Client: The target is a phage baseplate protein, with this sequence: MKGEIRLGKISSIDYAKGMARVVYHEKDDDVTRLIPLLSHEYKMPPVGSQVLVVHLSNGTEAGVVLGRPWSEKNAPPEGGATLYRKDLGQNPGDAMIRYDGSTLTIKCTGAINIEAGGAITINGATIDLN

The starting binder is this nanobody: QVQLVESGGGMVQPGGSLRLSCAASGFTVGDNLMSWVRRAPGKGPEWVSYIFDDGPETLYADSVKGRFTISRDNAKNTLYLQMNSLKPEDTALYYCARVKYYRPREGYWGQGTQVTVSS

Modelled complex:
């Protein structure tokens, strides 16, 4: 039996289990069981997201959601050859870690808590505390 | 022996309501992916709704969202479709189905119940 790779849309999410149900709106509106996202980090795509799914060849209709490709409907917030950007929230810019080639930014519109069981060491040429 | 018997169809004016029932025997409705599918004159099957055995949500075709509600009663082993605000384009033979995930054409279908929406 051959495995398949398909693009579908998330119809529902089990947040506690890290699983999603995917619908393929092509001709027949095929629907999956709840299947896991690939578990490198916890950030579930929202319902309605277009996702890439790998279906296994074992005949159980099992599969894994690989993630959400960039697209016109899921455009990156910015781009650049030296840019690293990780958004932690659903809205771009609400919480992020960003490096533009010279400046590292850690931003949150809410609070930032920094806690350690040991020392926290901060060294800079200057440290500006408002 | 697996059996699905639909009922509750009939003739109704636009804007009206009907409640379809599907009595199941030979298996447990709550343990299976269940679906309503309809076949309009001159058209192939059109999926209408799913109710899932592995989650609490329901799913609807865009053409019926907000007007139709799928439900089940596990004690009676019965699937329902409440159809409100009916339109002439809802005229079809409505089937109850026990279907497979990912390949819903591989399933067991009832004989259907006719719904006709006309003035």
């Amino acid at each position: 039996m051959k495995g398949e790779i398909r693009l579908g849309k998330i119809s529902s999410i089990d947040y506690a289990k890290g699983m999603a149900r995917v619908v393929y709106h092509e001709k027949d509106d095929d629907v999956t069981r709840l299947i896991p996202l690939l578990s490198h980090e916890y950030k579930m795509p929202p319902v309605g997201s277009q996702v890439l799914v790998v279906h296994l060849s074992n005949g159980t209709e099992a599969g894994v959601v690989l993630g959400r490709p960039w697209s016109e409907k899921n455009a990156p917030p910015e781009g650049g050859a030296t840019l690293y950007r990780k958004d932690l929230g659903q809205n771009p810019g609400d919480a992020m870690i960003r490096y533009d080639g010279s400046t590292l930014t850690i931003k949150c519109t809410g609070a930032i808590n920094i806690e350690a069981g040991g020392a926290i060491t901060i060294n800079g040429a200057t440290i500006d505390l408002n | 022996q697996v059996q699905l018997v639909e009922s509750g169809g009939g003739m109704v004016q636009p804007g009206g309501s009907l409640r379809l029932s599907c009595a199941a025997s030979g298996f447990t409705v709550g343990d299976n992916l269940m679906s309503w599918v309809r076949r309009a004159p001159g058209k192939g099957p059109e999926w209408v709704s799913y109710i899932f055995d592995d989650g609490p949500e329901t799913l609807y075709a865009d053409s019926v969202k907000g007007r139709f509600t799928i439900s089940r009663d596990n004690a009676k082993n019965t699937l329902y479709l409440q159809m409100n605000s009916l339109k002439p384009e809802d005229t079809a033979l409505y089937y109850c189905a026990r279907v497979k995930y990912y390949r819903p054409r591989e399933g067991y279908w009832g004989q259907g119940t006719q719904v006709t929406v006309s003035s």

Consultant: All structures and binding effects here are model predictions, not experimental findings.

Client: Numbering sequentially along each chain, what does Y101→N in the binder's CDR3 do?

Consultant: It ranks far lower than the starting design, which remains our reference. Y101 lies against target V31, T32 and R33, and asparagine is probably too small and polar to cover that stretch. The mutant cannot be placed reliably on the target, so its contacts are unknown.

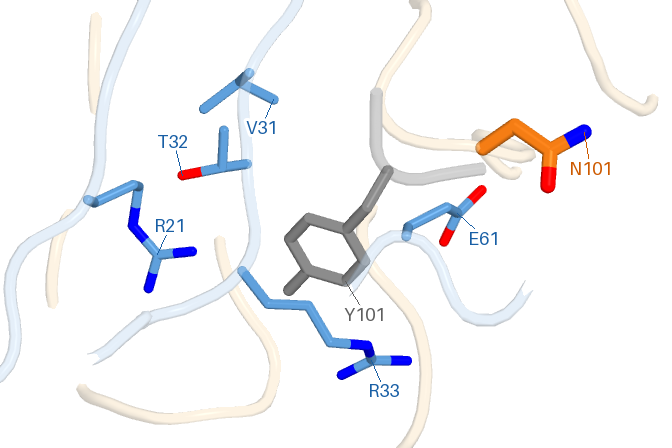
Y101→N, laid onto the earlier pose near target R21, V31, T32, R33 and E61, with the old side chain gray, the new one orange and target residues blue. Each close-up shows one of several predicted models, with close polar atoms joined by dashes; some don't hold up in repeat predictions, and the text doesn't count them.

Client: What about Y101→R together with Y102→M?

Consultant: The pair is predicted to be very harmful, and the reference stays. Besides the ring at 101, it removes binder Y102, which hydrogen-bonds to target E4, rests against R6, Y24 and H55, and pairs backbone to backbone with V31. Flexible side chains may replace these rings poorly, but no dependable pose emerges, and the blame cannot be divided.

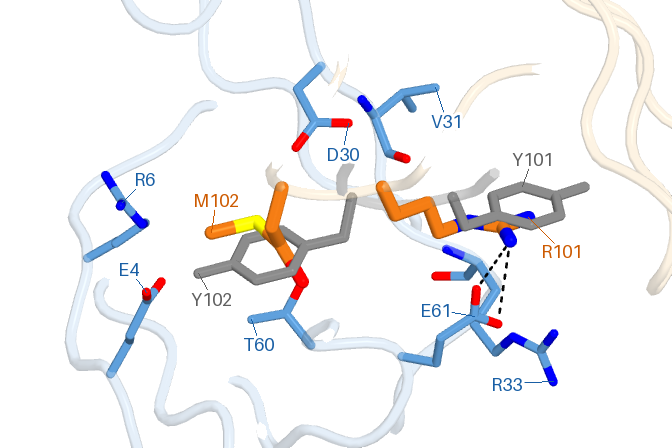
Y101→R and Y102→M, with target E4, R6, D30, V31 and R33.

Client: And K100→R with P104→G, also in CDR3?

Consultant: This mutant ranks higher and becomes the reference. Neither lysine nor arginine at 100 keeps a steady hold on the target. At 104, proline's packing against target D30 gives way to a hydrogen bond from the glycine backbone, and binder Y101 now reaches target E61. Glycine may let the loop settle more comfortably, though this mutant cannot separate the two mutations.

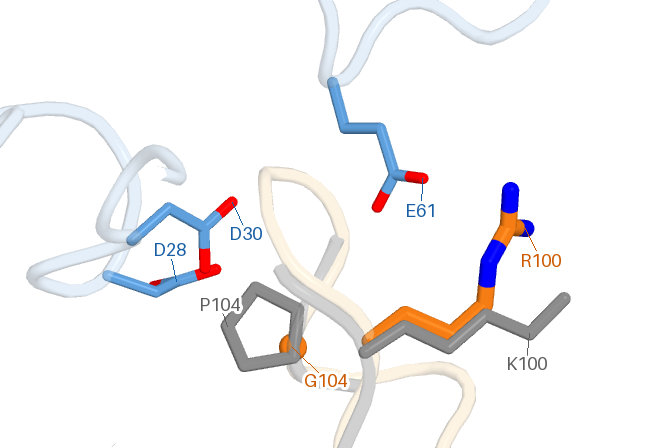
K100→R and P104→G, with target D28, D30 and E61.

Client: How does F52→D in CDR2 fare?

Consultant: The modelled interaction gets much weaker, so F52 stays. Its ring sits against target R21 and V31. Aspartate might seem a good partner for the arginine, but it offers little to the nonpolar valine, which may be why the mutant finds no convincing placement.

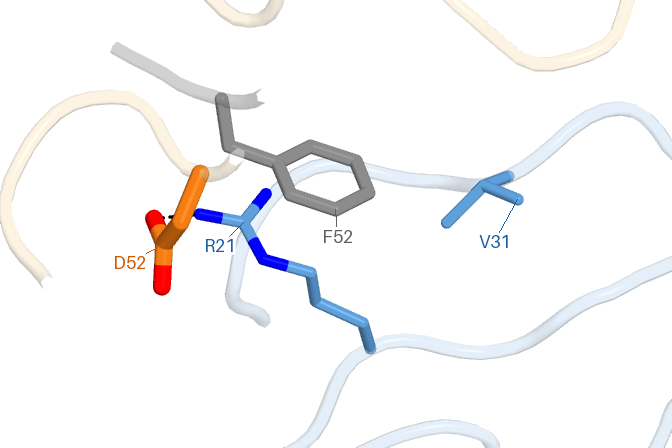
F52→D, with target R21 and V31.

Client: What happens with Y101→F?

Consultant: It ranks far lower and is dropped. In the reference, Y101 touches target V31, T32, R33 and E61; with phenylalanine, the binder's position becomes uncertain. Only the hydroxyl is removed, which suggests it matters in these partly polar surroundings, although no hydrogen bond is seen that would explain the loss.

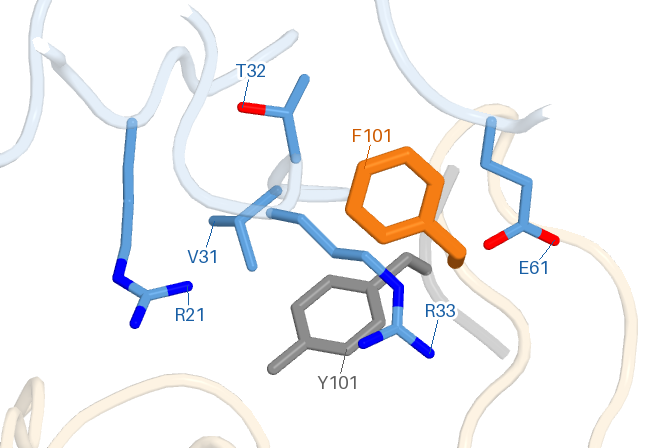
Y101→F, with target V31, T32, R33 and E61.

Client: And D54→T in CDR2?

Consultant: That is predicted to be very harmful, so D54 is kept. It forms a salt bridge with target R21, lies against R33 and hydrogen-bonds to the backbone of L34. Threonine lacks the negative charge that presumably suits a spot between two arginines, and the mutant has no reliable pose.

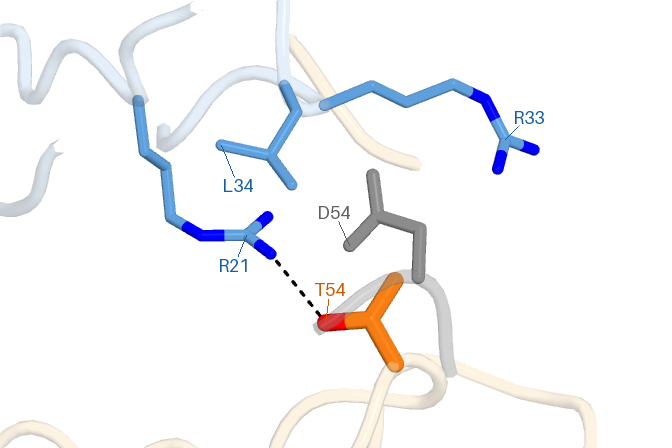
D54→T, with target R21, R33 and L34.

Client: What does E57→D do in the same loop?

Consultant: The modelled interaction gets stronger, making this the new reference. Like glutamate, aspartate touches and hydrogen-bonds to target S12 and forms a salt bridge with R21. Nearby, binder L59 gains contact with target V23. The shorter acid may draw this part of the binder closer while keeping the same partners.

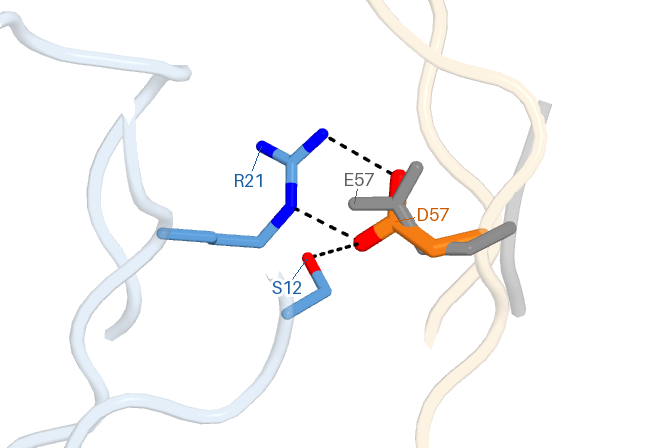
E57→D, with target S12 and R21.

Client: Suppose D57→E is combined with R105→S in CDR3?

Consultant: That mutant ranks far lower, and neither mutation is kept. E57 retains the links to target S12 and R21, but binder L59 loses target V23. Binder R105 had a salt bridge with target D28, whereas serine only grazes D30. Binder Y102 also loses a hydrogen bond to target R6. Undoing the previous gain probably contributes, and the separate cost of R105→S is unknown.

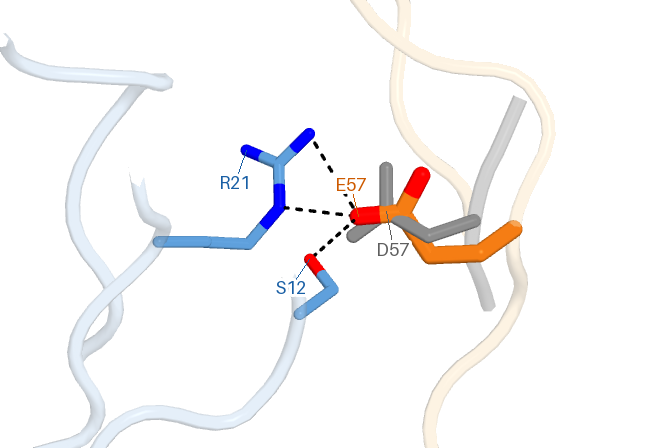
D57→E, with target S12 and R21.

Client: How about Y101→L?

Consultant: Leucine is predicted to be very harmful, leaving the reference unchanged. Tyrosine spreads across target V31, T32 and R33, while the mutant cannot be positioned with confidence. A branched, nonpolar side chain apparently cannot stand in for a flat ring with a polar tip.

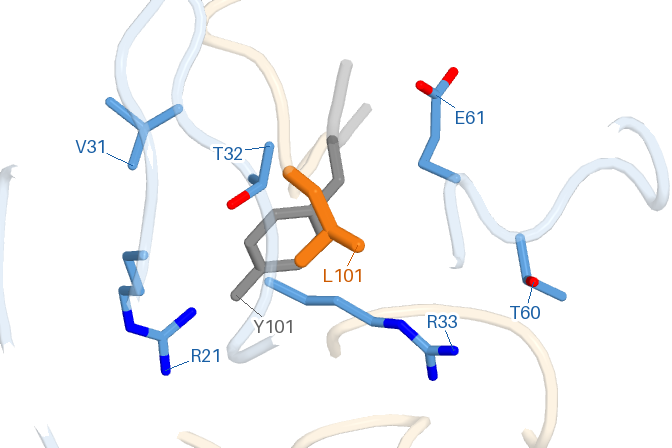
Y101→L, with target V31, T32, R33 and E61.

Client: And V99→R in CDR3?

Consultant: It ranks higher and takes over as the reference. Valine has no lasting target contact, but arginine hydrogen-bonds to the backbone of target D28 and forms a salt bridge with D30. A long, positive side chain seems well matched to this acidic loop. Binder R103 also gains contact with target M1, a hydrogen bond to the K2 backbone and a salt bridge with E4. In exchange, binder Y102 loses its hydrogen bond to target R6, and binder R105 no longer rests on target D28.

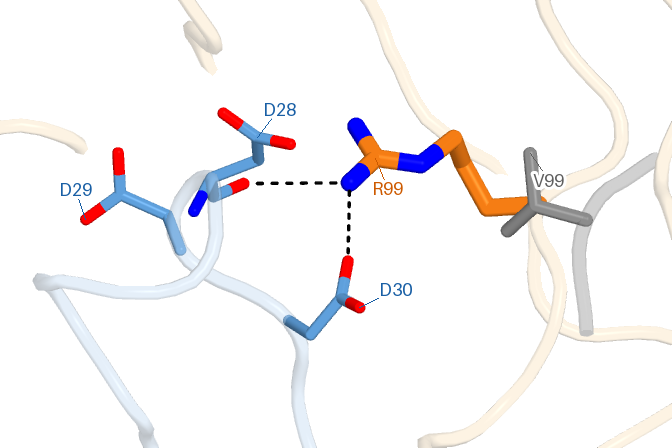
V99→R, with target D28, D29 and D30.

Client: What comes of D54→Y?

Consultant: The modelled interaction gets much weaker, and the mutation is discarded. Aspartate pairs with target R21 and fits against R33 and L34, whereas tyrosine gives no trustworthy pose. Bulk may play a part, but the small threonine also ranks far lower, so lost charge is the simpler shared explanation.

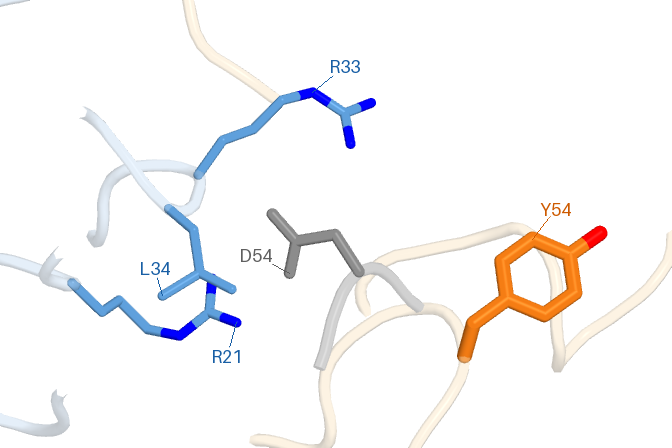
D54→Y, laid onto the earlier pose near target R21, R33 and L34.

Client: What about F52→Y?

Consultant: This ranks far lower, so phenylalanine stays. Both rings lie against target R21 and V31. Binder L59 loses target V23, while binder W47, D57 and Y102 gain contacts with target D29, R21 and K27, respectively. These shifts do not readily explain so large a drop. Taken with F52→D, it suggests that the position dislikes added polarity.

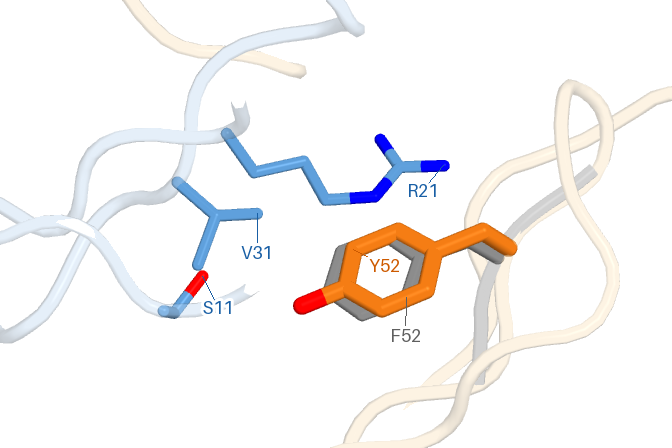
F52→Y, with target S11, R21 and V31.

Client: And Y101→H?

Consultant: Histidine is predicted to be very harmful and is not carried forward. It keeps tyrosine's contacts with target T32, R33 and E61 but misses V31. Binder L33 also loses target V31, and binder L59 loses target V23. The same gains appear at binder W47, D57 and Y102 as with F52→Y, but they apparently cannot make up for the lost nonpolar packing.

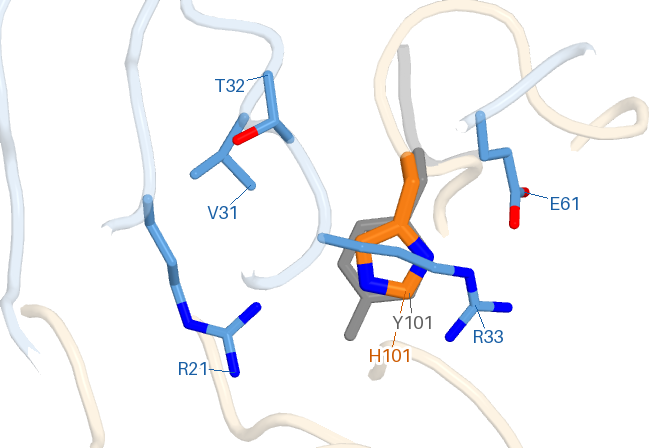
Y101→H, with target V31, T32, R33 and E61.

Client: What if Y50→L in CDR2 accompanies Y101→F?

Consultant: The modelled interaction gets much weaker, and the reference holds. Binder Y50 hydrogen-bonds to the backbone of target D29 and lies against D29 and V31, while binder Y101 covers target V31 to R33 and E61. Leucine's side chain cannot make that hydrogen bond, and the mutant's placement is unresolved. Since Y101→F alone ranks far lower, this says little about Y50→L itself.

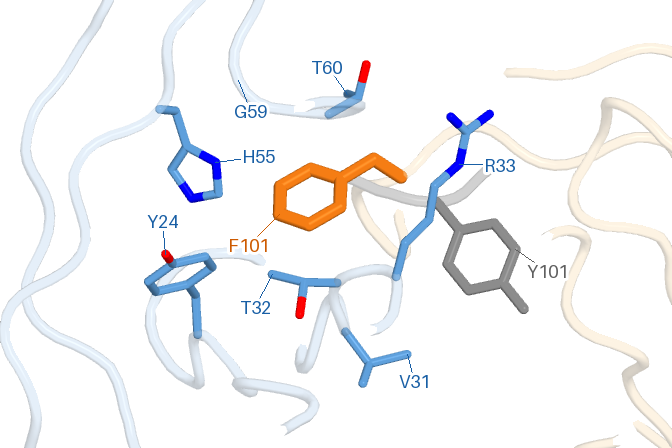
Y101→F, with target V31, T32, R33 and T60.

Client: How does G104→P fare?

Consultant: It ranks lower, so glycine stays. In this reference G104 has no steady target contact, while proline touches target D30, and binder D57 gains packing against target R21. However, binder R99 loses its salt bridge with target D30, and binder R103 loses its bonds to target K2 and E4. Glycine's value seems to lie in giving the loop freedom to position these arginines.

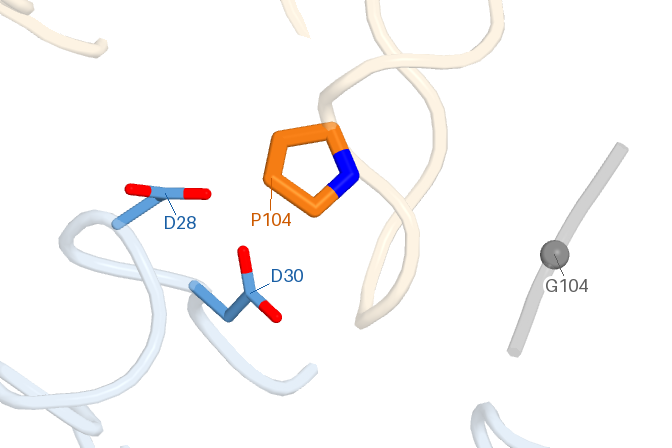
G104→P, with the old binder laid onto the new pose near target D28 and D30.

Client: Which design is best overall?

Consultant: The one carrying E57→D, V99→R, K100→R and P104→G. It ranks far higher than the start, and its interface is predicted with moderate confidence. Its sequence is: QVQLVESGGGMVQPGGSLRLSCAASGFTVGDNLMSWVRRAPGKGPEWVSYIFDDGPDTLYADSVKGRFTISRDNAKNTLYLQMNSLKPEDTALYYCARRRYYRGREGYWGQGTQVTVSS

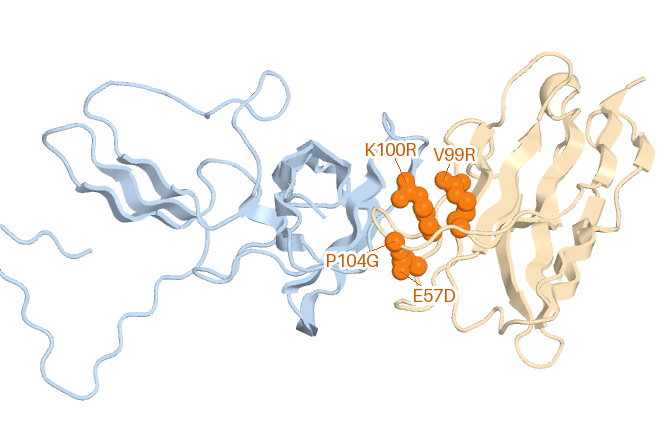
The final complex, with the target pale blue, the binder pale orange and side chains that differ from the start as orange spheres.

Client: What does this target want from a binder?

Consultant: The predictions favor a largely aromatic cluster around target V31, flanked by complementary charges. In the binder, that means phenylalanine at 52 and tyrosine at 101, where even close relatives rank far lower. Y50 and Y102 add packing and hydrogen bonds, though neither is mutated alone.

In CDR2, they favor aspartates at 54 and 57 facing target R21, with binder D53 paired to target R33 and binder L59 against target V23. In CDR3, they favor arginine at 99 for the target's acidic D28 to D30 loop, and glycine at 104, which appears to help binder R103 reach target E4. Binder R100 is retained without evidence of a benefit of its own.

The changes to avoid, by these predictions, are removing the charge at 54, adding polarity at 52, replacing Y101, lengthening the acid at 57 and stiffening 104 with proline.